Student: What is the target, and where is the site?

Tutor: It is a thioredoxin family protein from Eubacteriales. The site is a largely hydrophobic patch formed by a helix and nearby loops.

Student: The target sequence is: MQTERKQTDLPDDNGVIRMISERQADDLITAHPLLICFFTAPGCSVCHAVKPRLIELAKRHGSPLLLVSVAEHVAFSAQRLVFTVPTVLILNNGREISRESRFISFDQLERTMTSVTANSFE

The starting minibinder is: SDLLRRILAIALRFFEEYSREVDDEELLRKSRRVRDAAIEIGRGAPPEDQRAYYRFAREIDRLARER

Backbone model:
């Protein structure tokens, strides 16, 4: 009967990190050359459909996935000019290199991730 | 809707601070991108939200022009 309490601030088994504070998010942005930020809100059915595909994308490219509830992190979202959900940002060394909103193009996200990853190893 | 208006108001304050830290060329480029994004999102938004997006886009333009 060994159980560990699930902590909401730890990465889940899929490498998804829920944002709990701006400091935590800033630390992730600094620590990871490549970071996918996924902005959601309660009741967003499209977000629910997008999330599993983002998890697969992040795993293929070795990137963490930061999940941001816009309602809980209004200032963080507004500062990054996120006005609608779903919104997906790809950050490279803290700089936004890709943005998809409402109707997420996974083909574009894949091309961006592949380009950044290939350039880093070639 | 209330969440949207709060987000847009905060974003405008951050953009105003940003506008004080960058040169005219960067301000013009960024303001055009932000304005165009807000208009595009507003076009696809429910009617009750469209006015908020278009007002935000107008304010971004005003901040860039009045500097």
């Amino acid at each position: 009967m060994q159980t560990e309490r699930k902590q909401t601030d730890l990465p889940d088994d899929n490498g998804v990190i829920r944002m709990i504070s701006e400091r935590q998010a800033d630390d992730l942005i600094t620590a990871h050359p490549l970071l996918i930020c996924f902005f959601t809100a309660p009741g967003c059915s499209v977000c629910h459909a997008v999330k599993p595909r983002l998890i697969e994308l992040a795993k293929r490219h070795g990137s963490p996935l930061l999940l941001v509830s816009v309602a809980e992190h209004v200032a963080f979202s507004a500062q990054r000019l996120v006005f609608t959900v779903p919104t997906v940002l790809i950050l490279n060394n803290g700089r936004e290199i890709s943005r998809e909103s409402r109707f997420i193009s996974f083909d574009q996200l894949e091309r961006t991730m592949t380009s950044v990853t290939a350039n880093s190893f070639e | 809707s209330d969440l949207l208006r709060r987000i847009l108001a905060i974003a405008l304050r951050f953009f105003e601070e940003y506008s004080r830290e960058v040169d005219d060329e960067e301000l013009l480029r960024k303001s055009r991108r932000v304005r165009d994004a807000a208009i595009e999102i507003g076009r696809g938004a429910p009617p009750e939200d469209q006015r908020a997006y278009y007002r935000f886009a107008r304010e971004i333009d005003r901040l860039a022009r009045e500097r």

How do they meet?

Tutor: All structures and binding effects here are predictions, not measurements. The binder's first helix lies along target Val74, Ala75 and Ala78, and all three binder helices reach target Phe83. Each mutant is compared with the parent, the best design so far.

Student: What does L3Y+F15L do?

Tutor: It is expected to enhance affinity and becomes the parent. Binder Leu3 touches target Ala71, while the larger tyrosine also reaches Val70, plausibly covering more nonpolar surface. Position 15 makes no lasting contact either way, though it may contribute.

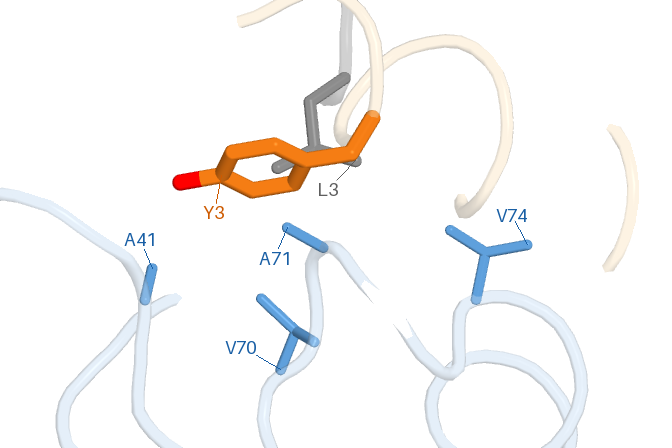
L3Y beside target Ala41, Val70, Ala71 and Val74, with the old side chain gray, the new orange and the target's residues blue. Only one of the repeated predictions is pictured each time, with dashes for its possible hydrogen bonds; the description keeps to bonds found in a majority of the models.

Student: And I7V+E40K+I41L+F56A?

Tutor: This is predicted to be strongly deleterious, with no reliable binding pose. The parent's Ile7 and Phe56 both meet target Phe83, and its Ile41 meets Thr84. Trimming the first two may leave gaps, while lysine replaces a salt bridge to target Arg102 with possible repulsion.

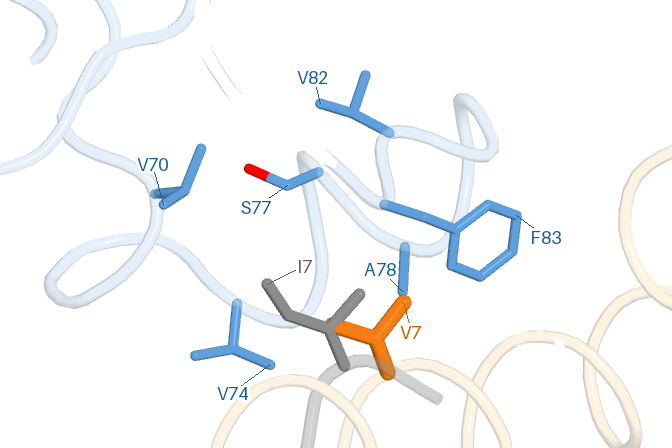
I7V near target Val70, Val74, Ala78 and Phe83.

Student: What about R6I+I7T+I10V+I41Y?

Tutor: It scores far below the parent and has no convincing placement. Binder Arg6, Ile7 and Ile10 normally line the target helix. Polar threonine probably suits that greasy surface poorly, but any of the edits could be responsible.

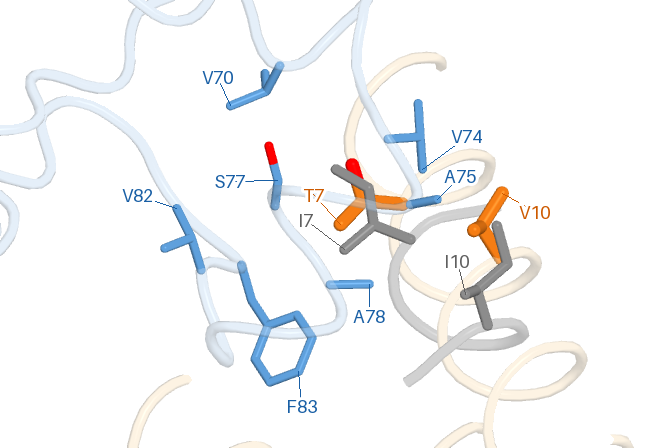
I7T and I10V near target Val74, Ala75, Ala78 and Phe83.

Student: How does L4K+V34I+Y53W+F56Y fare?

Tutor: It is expected to reduce affinity. Binder Ile34 adds contact with target Leu81, but Trp53 loses the tyrosine's hydrogen bond to the target Phe83 backbone, and Tyr56 no longer rests against that residue. Those losses may outweigh the gain.

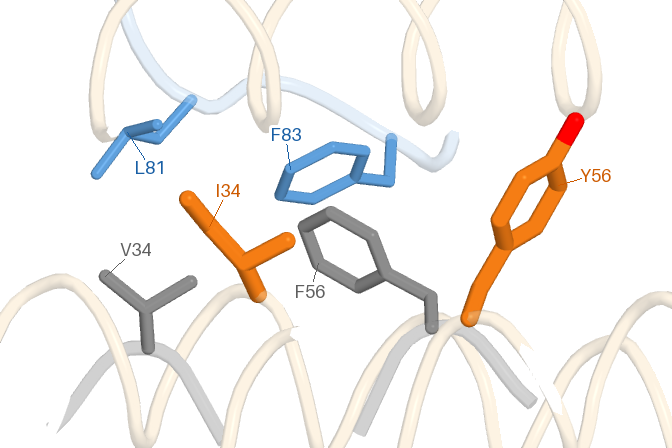
V34I and F56Y with target Leu81 and Phe83.

Student: And L4Q+V34A?

Tutor: The mutant scores below the parent. Binder Gln4, like the leucine, only grazes the target, while Ala34 keeps target Phe83 and gains Leu81. These contacts don't explain the decline.

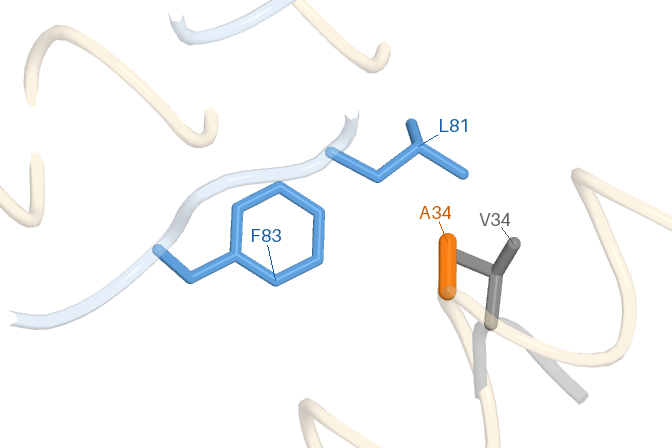
V34A with target Leu81 and Phe83.

Student: What happens with R6Q+K30R?

Tutor: A large reduction in affinity is expected, and the pose becomes uncertain. The parent's Arg6 lies against target Val74, whereas Lys30 just brushes Leu81. Glutamine may cover the valine less well than arginine's long chain, though neither edit is tested alone.

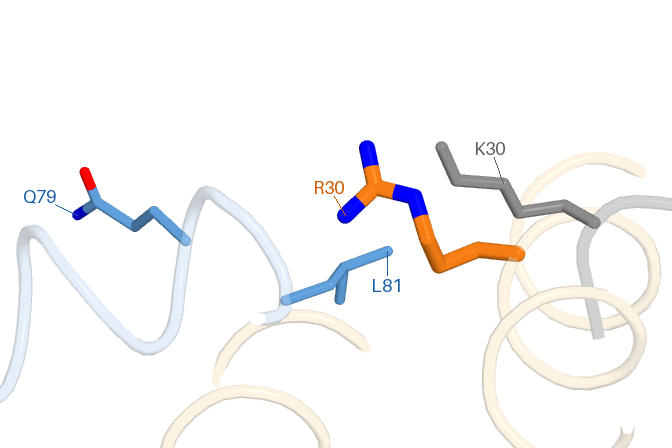
K30R near target Gln79 and Leu81.

Student: What about L4Y+I10V+K30R+E40I?

Tutor: It is predicted to be roughly neutral, so the parent stays. Binder Tyr4 gains target Val70 and Phe83, and Arg30 settles against Leu81. However, Val10 loses target Ala75, the Arg102 salt bridge disappears, and binder Tyr53 and Phe56 leave Phe83. Gains may offset losses. Since K30R is tolerated here, suspicion in the previous mutant shifts toward R6Q.

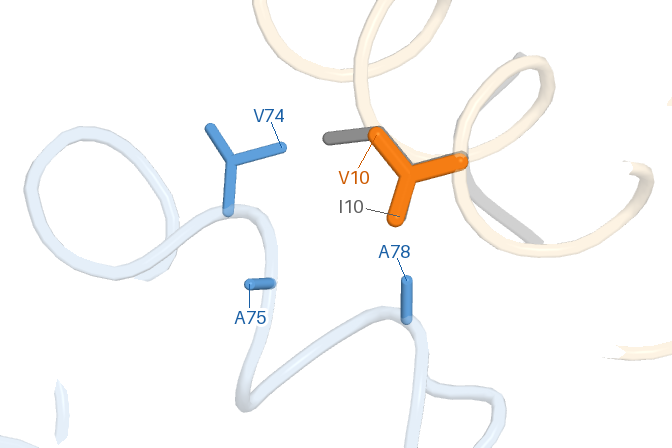
I10V beside target Val74, Ala75 and Ala78.

Student: And F14E+R20E+I41L+Y53F?

Tutor: That scores far below the parent, without a dependable pose. Glutamate puts charge where binder Phe14 covers target Ala78 and Gln79, and Phe53 lacks the hydroxyl needed to bond with the target Phe83 backbone. Either could hurt.

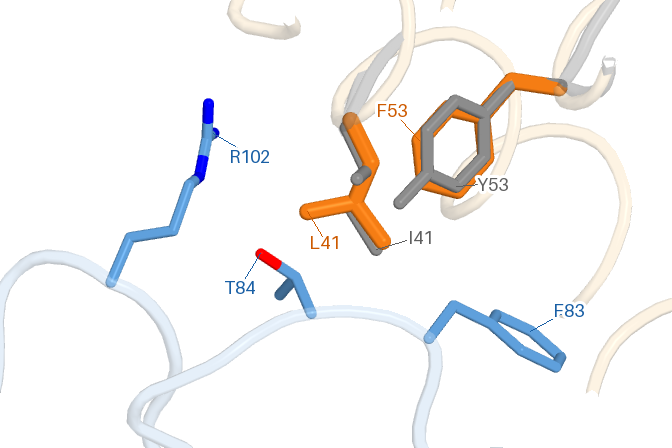
I41L and Y53F laid onto the parent's pose, near target Phe83, Thr84 and Arg102.

Student: How about A9E+F14Y+V34A+A52L?

Tutor: It is predicted to be beneficial and is carried forward. Binder Tyr14 keeps target Gln79 but loses Ala78, Ala34 still meets Phe83, and positions 9 and 52 stay off the target. The contacts offer no clear cause. V34A also appears in a mutant that scores below its parent, so it can't simply take the credit.

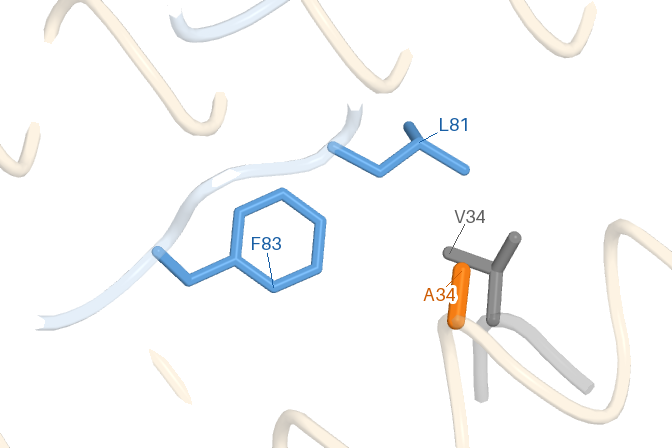
V34A beside target Leu81 and Phe83.

Student: What does Y3M+I7F do?

Tutor: It is expected to reduce affinity sharply. Binder Met3 trades target Val70 and Ala71 for Val74. Phe7 gains target Ser77 and Val82 but loses Val70, while binder Ala11 leaves Phe83 and Tyr53 loses its hydrogen bond. The bulky ring may push the helix out of position.

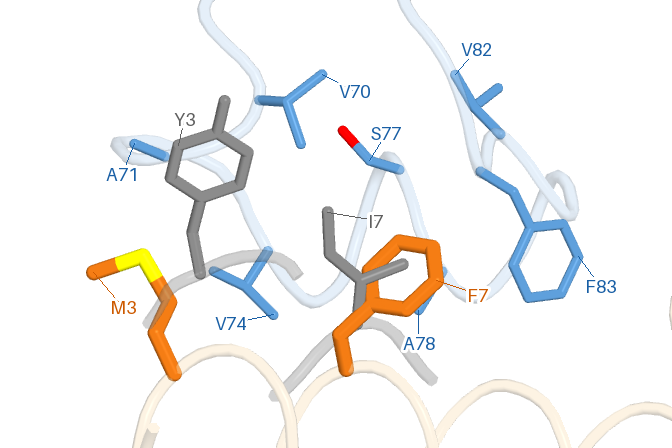
I7F and Y3M near target Val70, Ala71, Val74, Ser77 and Phe83.

Student: And Y3F+L8Y+I41E+Y53H?

Tutor: It is predicted to be highly deleterious, and no trustworthy pose emerges. All these positions touch the target in the parent. Tyrosine may crowd target Phe83 where leucine fits, glutamate removes a hydrophobic partner for Thr84, and histidine may fall short of the Phe83 backbone.

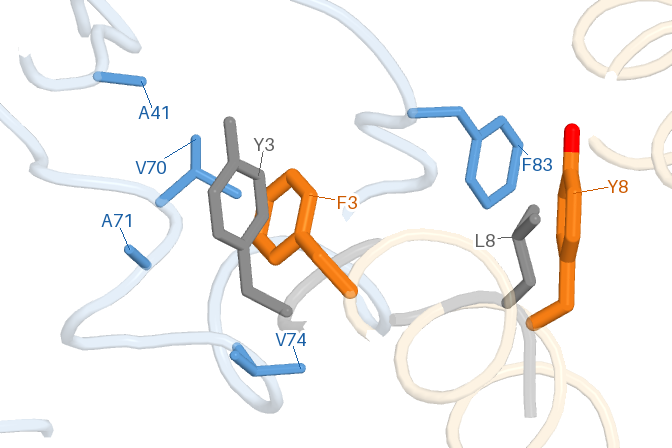
Y3F and L8Y near target Val70, Ala71 and Phe83.

Student: What about I10A+R43P?

Tutor: This scores below the parent. Binder Ile10 covers target Ala75 and Ala78, whereas alanine only skims Val74 and Ala78. Proline makes no lasting target contact but could disturb the binder's second helix. A new salt bridge from binder Arg33 to target Glu96 comes with a like charge nearby, target Arg99.

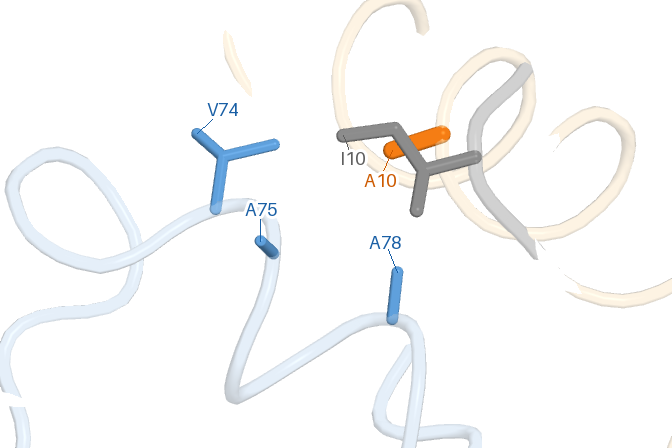
I10A with target Val74, Ala75 and Ala78.

Student: And L15M+E40D?

Tutor: Reduced affinity is expected. Binder Leu15, which touches target Leu81 in this parent, loses that contact as methionine. Aspartate keeps the negative charge but seems too short to hold the salt bridge with target Arg102.

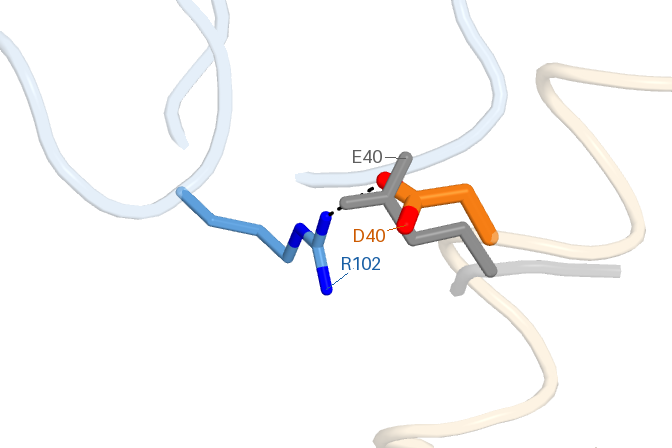
E40D beside target Arg102.

Student: How does Y18A+R65A fare?

Tutor: It scores above the parent and replaces it. Neither position holds a target contact before or after, so the effect is presumably indirect, perhaps through alanine's preference for helices.

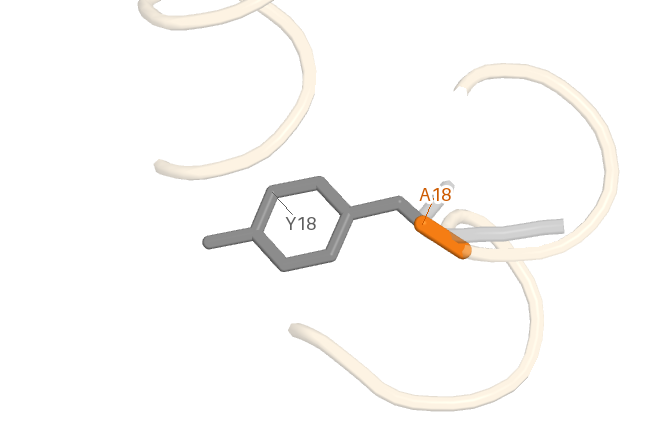
Y18A, with no target residue close enough to be drawn.

Student: What about Y3E+I10K+Y14D+A34V?

Tutor: The mutant is predicted to be severely deleterious, with no credible pose. Charges replace binder Tyr3, which now spans target Ala41, Val70 and Ala71, and Ile10, which covers Ala75 and Ala78. Burying charge against those nonpolar residues is probably costly, though the edits aren't separated.

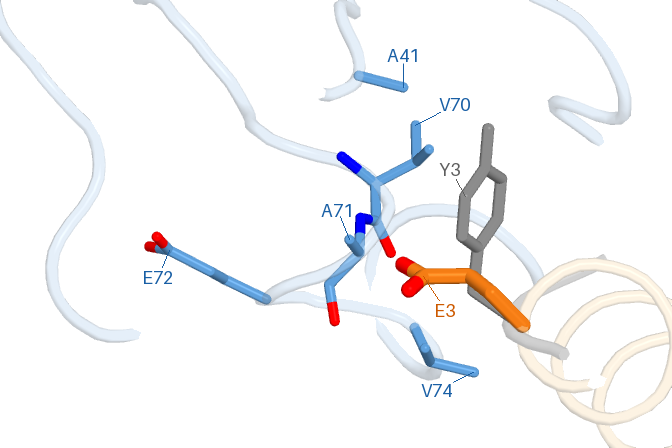
Y3E laid onto the parent's pose, near target Ala41, Val70, Ala71 and Glu72.

Student: And I10A+D23S?

Tutor: It is expected to reduce affinity. Binder position 23 sits in a loop without target contact, and Ala10 again only skims the target helix. Seeing the same loss with a different accompanying edit suggests that isoleucine's bulk matters.

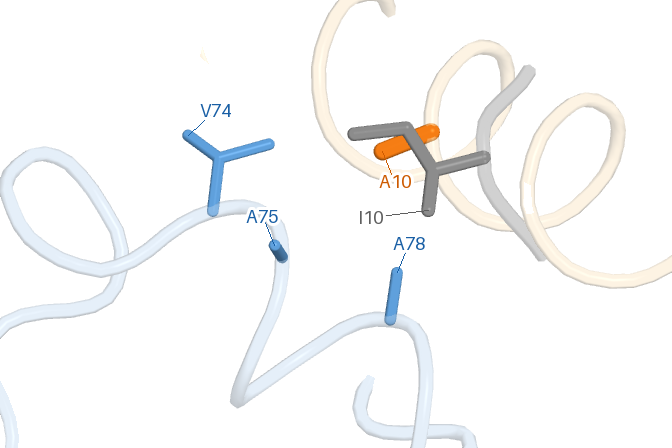
I10A near target Val74, Ala75 and Ala78.

Student: Which design is best overall?

Tutor: The one carrying L3Y+A9E+F14Y+F15L+Y18A+V34A+A52L+R65A. It scores far above the start, and its predicted interface is confident.

Its sequence is: SDYLRRILEIALRYLEEASREVDDEELLRKSRRARDAAIEIGRGAPPEDQRLYYRFAREIDRLAAER

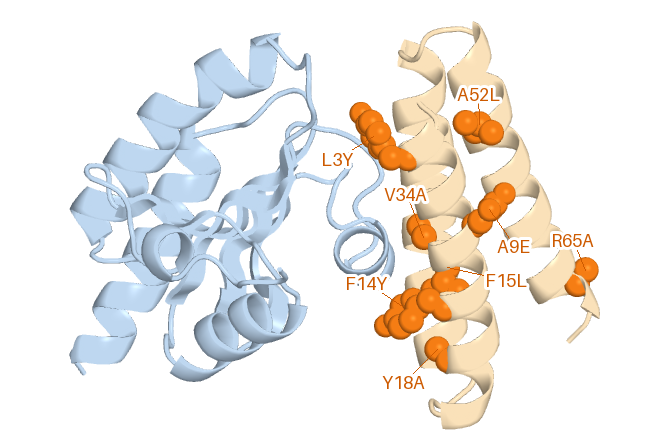
The final complex, with the target pale blue, the binder pale orange and side chains differing from the start as orange spheres.

Student: So what does this target want from a binder?

Tutor: The predictions favor a close hydrophobic fit around target Phe83, supplied by binder Ile7, Leu8, Ala11, Ala34 and Phe56, with Tyr53 hydrogen bonding to its backbone. Along the target's Val70 to Ala78 stretch, they favor tyrosine at binder position 3, arginine at 6 and isoleucine at 7 and 10. Nearby, binder Glu40 reaches target Arg102, Ile41 covers Thr84, and Lys30 rests on Leu81.

They disfavor charge at binder positions 3 and 10, alanine at 10, smaller or bulkier residues at 7, aspartate or lysine at 40, and replacing Tyr53. Because every mutant combines edits, each preference remains an inference.